The target is a YkoP-like domain-containing protein from Brevibacillus.

Target sequence: MNVAMLTLWGIWDKIYHCCRRLHYIQREQNIFRYTILPYSGEKLETKNGYVIQKGDLVIRLHIHNYLLAKRSKGIHSDVQIGLALVREVKRSLPQLANVVKSHPKEREIKGIVGTTLLFKGSGQLGFSISPVPDIWYFRFKRWYLTLLKIVMHPSGRKAPTSMEPLTRVYMAKEELLDRF

Starting minibinder sequence: MEKLSDKEKIKLAAMIIYEAILDELPDDATLEELKKQFKKLKKEYKKEKEDFSELIDFLFKEFEKILKEI

Co-folded model of the target and the binder:
Amino acid sequence: MNVAMLTLWGIWDKIYHCCRRLHYIQREQNIFRYTILPYSGEKLETKNGYVIQKGDLVIRLHIHNYLLAKRSKGIHSDVQIGLALVREVKRSLPQLANVVKSHPKEREIKGIVGTTLLFKGSGQLGFSISPVPDIWYFRFKRWYLTLLKIVMHPSGRKAPTSMEPLTRVYMAKEELLDRF
Amino acid sequence: MEKLSDKEKIKLAAMIIYEAILDELPDDATLEELKKQFKKLKKEYKKEKEDFSELIDFLFKEFEKILKEI
Repeated sequence: MNVAMLTLWGIWDKIYHCCRRLHYIQREQNIFRYTILPYSGEKLETKNGYVIQKGDLVIRLHIHNYLLAKRSKGIHSDVQIGLALVREVKRSLPQLANVVKSHPKEREIKGIVGTTLLFKGSGQLGFSISPVPDIWYFRFKRWYLTLLKIVMHPSGRKAPTSMEPLTRVYMAKEELLDRF
Repeated sequence: MEKLSDKEKIKLAAMIIYEAILDELPDDATLEELKKQFKKLKKEYKKEKEDFSELIDFLFKEFEKILKEI
């Protein structure tokens, strides 16, 4: 990614922060942005048997893609970019756990849920993984996240012939707080 | 001074607008709700920058083309 794109993306990220409802945990240090809302998808069961179902209050996670891009600058290998994502998620989970512990609605929050392209190491970080339905919203989100991956990659003119599947990654509140 | 190619401008615009739209939509959003979000974004930035209004309109047209292909 060239410097002009990073600069303009950085300006947008600042405007986005001022204008959107997403919360930052620690804007320059934590890879997560989040909102809190009722879960609207299909029933989820975690590795340890906790259940998240429609209407349960959850933290919806979003990757701070600009920050990830800044921290991935100069990395040229697909493998090393993937490892950078895993490292940033691992560093970011303890602060997310603290946000949940101190939240006024902590007792109502059932878990954390994100939607992302499948990546190695998500299970080892403590996430459970579930497929998403094959509907227009998730087909478009998969397309968007694949485009973003291509833009972040230094040689990003070549996409894989097949796209990685879009998945839900999730953790019950109890699992997050026990682990972090 | 470095200039962006037209291809790079389109990719950056797509990242900006689609991120703003997707982050506000629920997982079960309809296409009508998507259309409303483009209109909302255009209204929110209308007072600040004329260039963003034209960019948002362009990206909505490109989004419609993409939906026909997928």

Every structure and every effect on binding described here is a computer prediction, not a measurement.

The starting design is the first template, the best design so far against which a variant is compared. The mutation F63K replaces a phenylalanine in the binder's third helix that rests against target F140. This variant is expected to be a weaker binder and is set aside. It cannot be placed reliably on the target, possibly because a charged lysine is a poor partner for an aromatic ring that had nonpolar company.

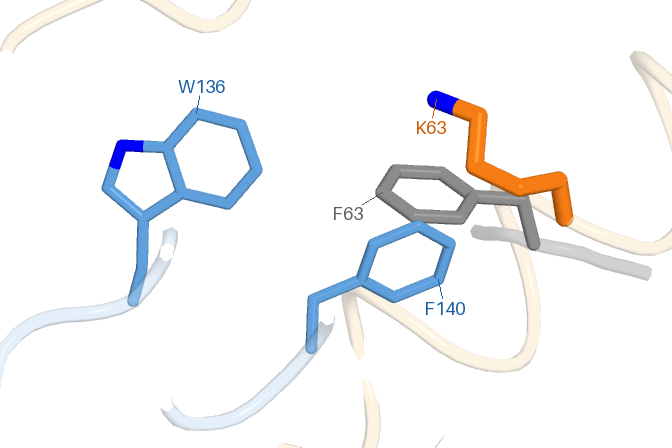
F63K beside target W136 and F140, with the old side chain in gray, the new one in orange and target residues in blue. The close-ups each come from a single predicted structure, whose polar contacts are dashed; the text counts only contacts that most of the models share.

Y45F removes the hydroxyl from a tyrosine in the binder's second helix that touches target W12 and I15. The variant ranks higher and becomes the template. The phenylalanine keeps only the contact with I15, while binder E8 and K11 lose their hold on target N2, M5 and V151. A less polar ring may suit these greasy surroundings, but the contacts alone do not explain the gain.

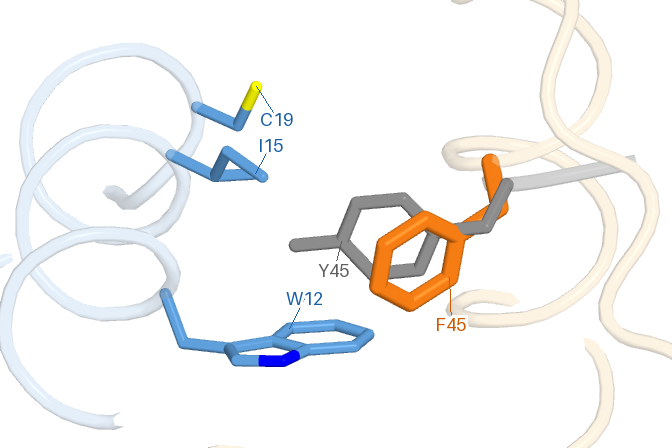
Y45F with target W12, I15 and C19.

Also in the second helix, L34D puts an aspartate where a leucine lies against target W136. The modelled interface deteriorates sharply, so the leucine stays. No dependable binding arrangement emerges. The likely trouble is that a carboxylate is costly to remove from water and cannot cover a tryptophan as leucine does.

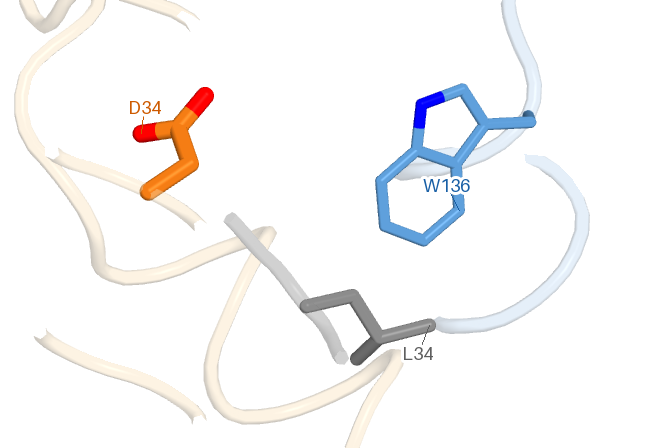
L34D near target W136, with the variant overlaid on the template's pose.

K40P changes a second-helix lysine that has no lasting contact with the target. It is predicted to be very harmful and is dropped. The binder's position becomes uncertain. Proline lacks the backbone NH needed for helical hydrogen bonding, so the damage probably falls on the binder's own fold.

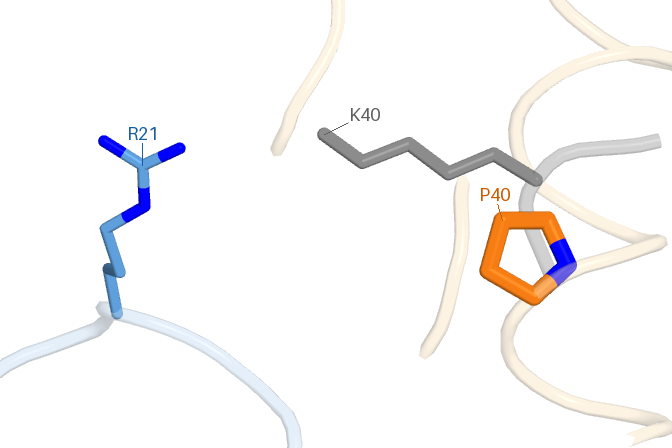
K40P and target R21.

D27L/L41W alters two sites. Binder D27, in the loop after the first helix, forms salt bridges with target R60 and R168 and touches F138, while binder L41, in the second helix, has no consistent partner on the target. The pair ranks far lower, and neither mutation is kept. There is no trustworthy complex to inspect. Loss of the acid beside two arginines is a plausible cause, as is crowding by the tryptophan, and this variant cannot separate them.

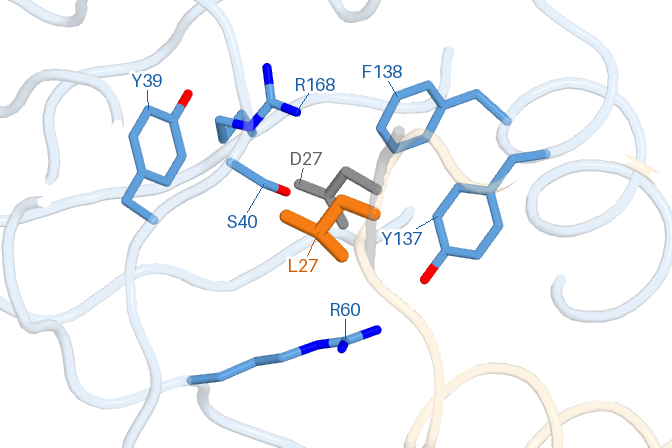
D27L among target Y39, S40, R60, Y137, F138 and R168.

L22M/D27E lengthens that same loop acid and replaces a first-helix leucine that sits among target Y137, F140 and Y144, with a backbone hydrogen bond to Y137. The result is a better predicted binder, and both mutations enter the template. Binder M22 retains the leucine's contacts and also reaches target W136. Binder E27 gives up the bridge to target R60, keeps R168 and F138, and adds S40 and Y137. A flexible methionine may fit the aromatic cluster more closely, and glutamate offers the same charge with more reach, but neither can be credited alone.

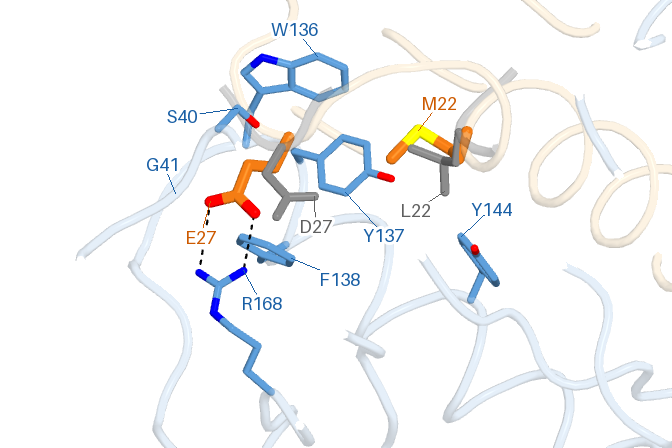
L22M/D27E with target S40, W136, Y137, F138, Y144 and R168.

In the first helix, I16L moves the branch point of a side chain that leans on target W12. The ranking is essentially unchanged, and the template keeps isoleucine. Leucine still meets W12 and adds a backbone hydrogen bond to it, while binder D23 loses one to target R60 and binder E27 parts from target S40. Either aliphatic shape seems adequate here.

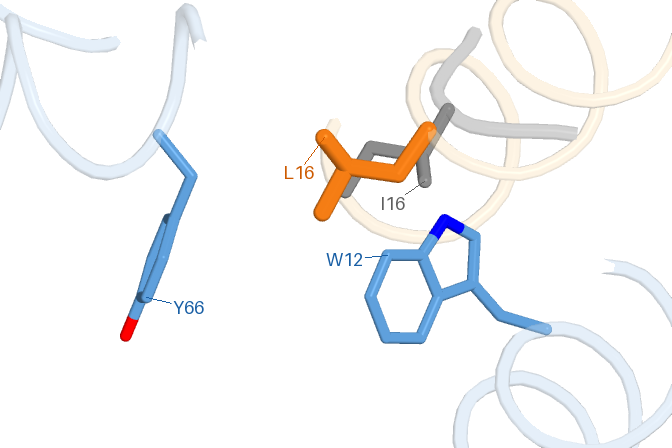
I16L next to target W12 and Y66.

D28L/I70A changes a loop aspartate that only grazes target S40, together with the binder's C-terminal isoleucine, which lies against target R139, F140 and W143. This is expected to be a much weaker binder and is discarded. Its placement on the target is unresolved. Alanine would leave much of that aromatic surface uncovered, although a leucine in a probably exposed loop position could also be responsible.

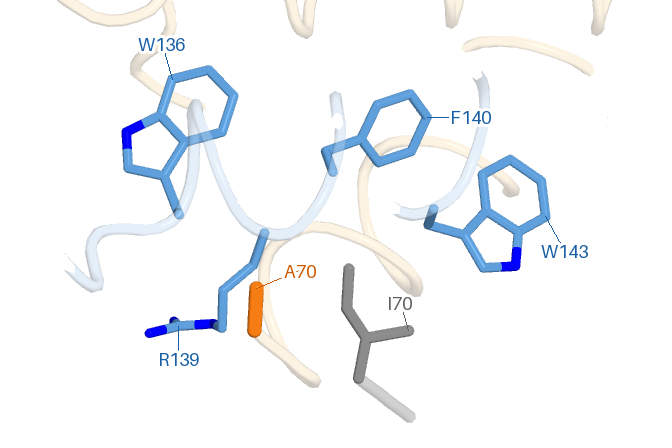
I70A near target W136, R139, F140 and W143, with the variant overlaid on the template's pose.

E50D shortens a binder loop glutamate that touches target K14. The mutation is predicted to be harmless but brings no clear benefit, so it is not adopted. Aspartate forms a salt bridge with K14, and contacts elsewhere are both gained and lost. Ion pairs open to water often contribute little, which may be the case here.

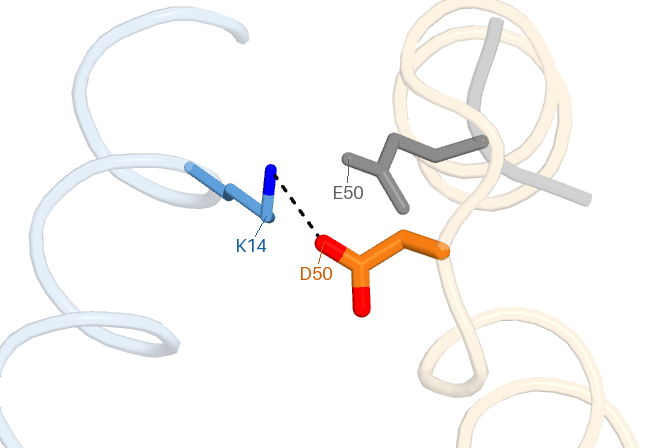
E50D and target K14.

M22E puts an acid in place of the binder methionine that contacts target W136, Y137, F140 and Y144. The variant ranks lower, and methionine remains. The glutamate forms salt bridges with target R60 and K141, touches H62 and keeps the backbone bond to Y137, but its packing against the aromatic rings is gone. The new charge pairs apparently do not repay that loss.

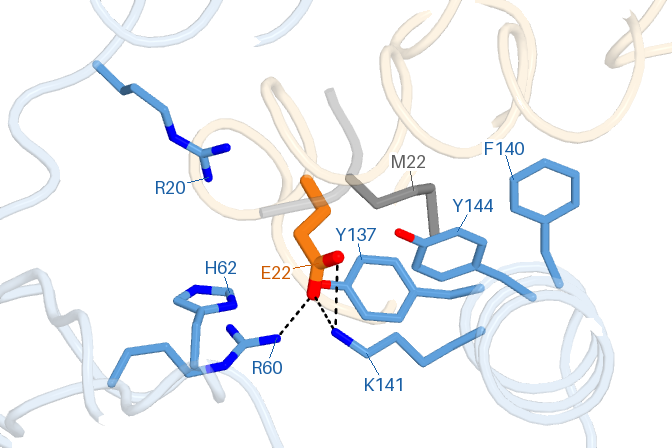
M22E amid target R60, H62, Y137, F140, K141 and Y144.

E19D shortens a first-helix glutamate that pairs with target R33, hydrogen bonds to N65 and touches Y144. The modelled interface improves, making this variant the template. Aspartate keeps N65 and Y144, adds a hydrogen bond to the latter, and forms its salt bridge with K141 instead. Nearby, binder D23 also pairs with target K141, and binder Y18 settles against target W143 and Y144, though a few other contacts lapse. The shorter acid may fit this polar patch in a way that lets its neighbors engage.

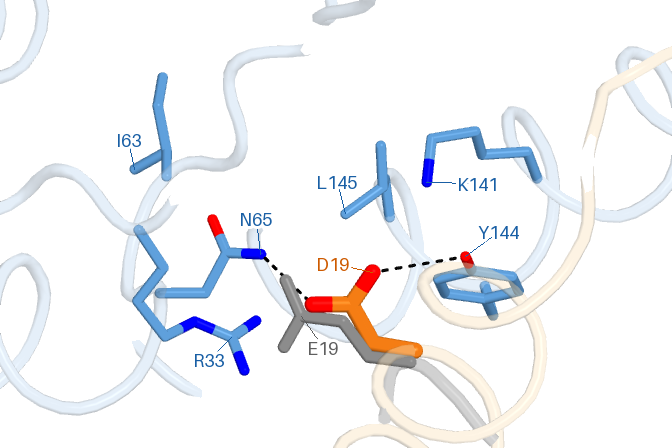
E19D with target R33, N65, K141 and Y144.

One helical turn earlier, M15I replaces a binder methionine that spans target W143, Y144, L147 and L148. The mutation is predicted to be helpful and is carried forward. Isoleucine touches only the two leucines. Meanwhile binder D19 gains a salt bridge to target R33, binder M1 meets target K73, and binder Y18 loses target W143. A compact, less flexible side chain may sit more neatly on the leucines, so fit could matter more than reach.

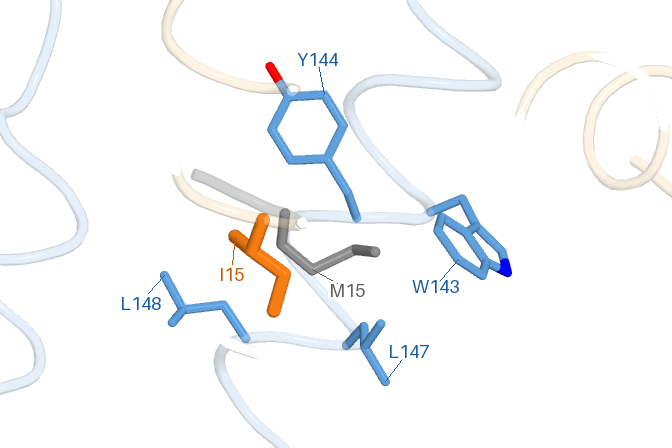
M15I facing target W143, Y144, L147 and L148.

Y18G removes the side chain of a first-helix tyrosine lying against target F140 and Y144. This gives a poorer predicted binder, and the template is unchanged. Glycine makes no persistent contact, and the binder shifts, with its I15 moving from target L147 to F140. The ring probably helps set the binder's position, and glycine may also loosen the helix.

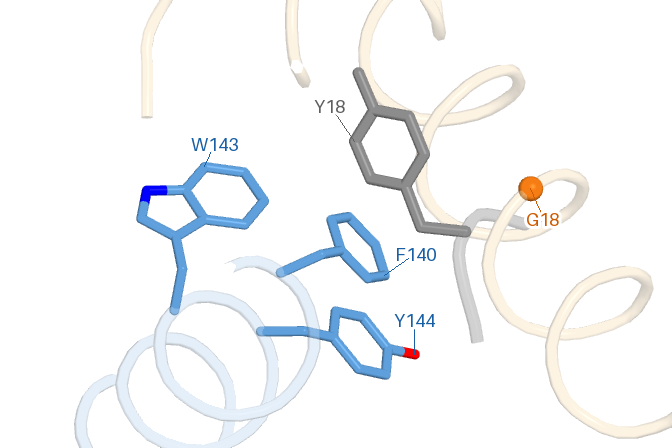
Y18G beside target F140, W143 and Y144.

Y18R exchanges the same tyrosine, the partner of target F140 and Y144, for arginine. The variant ranks far below the template and is not kept. Arginine still touches Y144 but lies close to the positive charge of target R33. The binder shifts again, and its I15 and I16 lose target L147 and Y66, respectively. Repulsion on top of the missing ring would explain why arginine appears more costly than having no side chain.

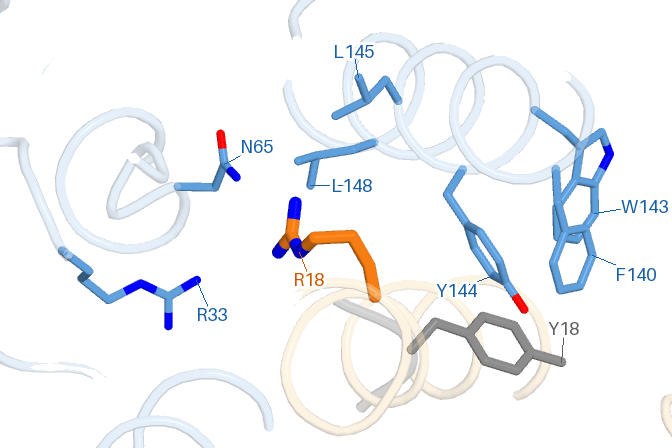
Y18R among target R33, N65, F140, W143 and Y144.

K11M replaces a first-helix lysine that rests on target V151. Predicted binding stays about level, so the template retains lysine. Methionine touches both V151 and L147, and binder I17 gains a contact with target I15. The hydrocarbon portion of lysine may already supply what this site needs.

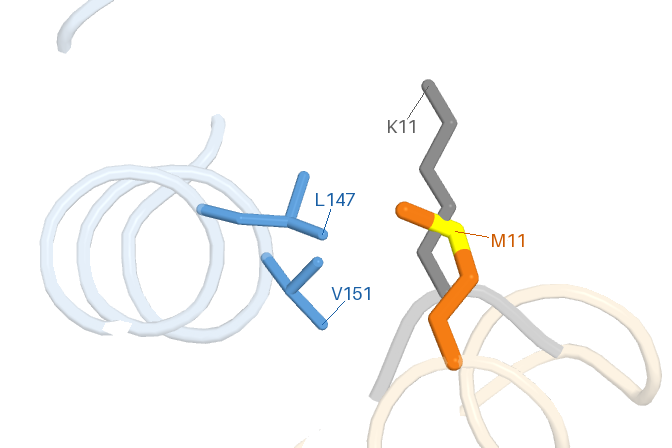
K11M with target L147 and V151.

The best design overall carries M15I/E19D/L22M/D27E/Y45F. It ranks far higher than the starting design, and its interface is predicted with confidence.

Final sequence: MEKLSDKEKIKLAAIIIYDAIMDELPEDATLEELKKQFKKLKKEFKKEKEDFSELIDFLFKEFEKILKEI

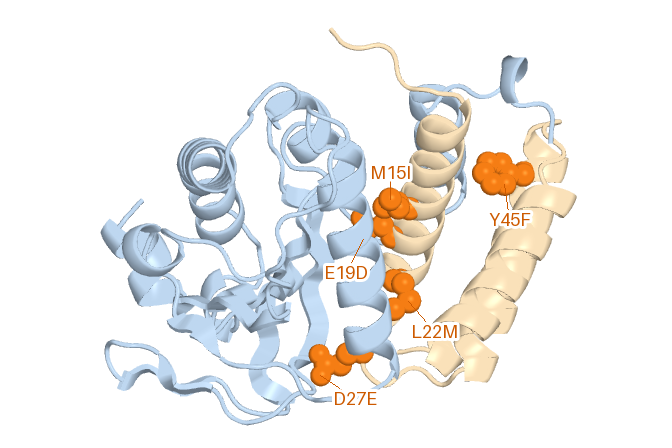
The whole final complex, with the target in pale blue, the binder in pale orange and the side chains that differ from the start as orange spheres.

Against this target, the predictions favor a binder that covers the aromatic surface of target W136, Y137, F140, W143 and Y144 with substantial hydrophobic side chains. That means a ring at binder position 18, methionine at 22, and L34 and F63 from the other helices. Binder I70 probably contributes too, though it was changed only in a pair. At other nonpolar sites, the predictions prefer isoleucine at binder position 15 and phenylalanine at 45, and accept isoleucine or leucine at 16.

They also favor acids facing the target's basic residues. Aspartate is preferred to glutamate at binder position 19, where it joins the untested D23 against target R33 and K141. Binder E27 pairs with target R168, although its benefit is seen only together with M22. Binder positions 11 and 50 tolerate the changes tried. The predictions argue against charges at binder positions 18, 22, 34 and 63, against stripping the ring from position 18, and against proline within the second helix. A new salt bridge alone is no assurance of stronger predicted binding, especially when it displaces aromatic packing.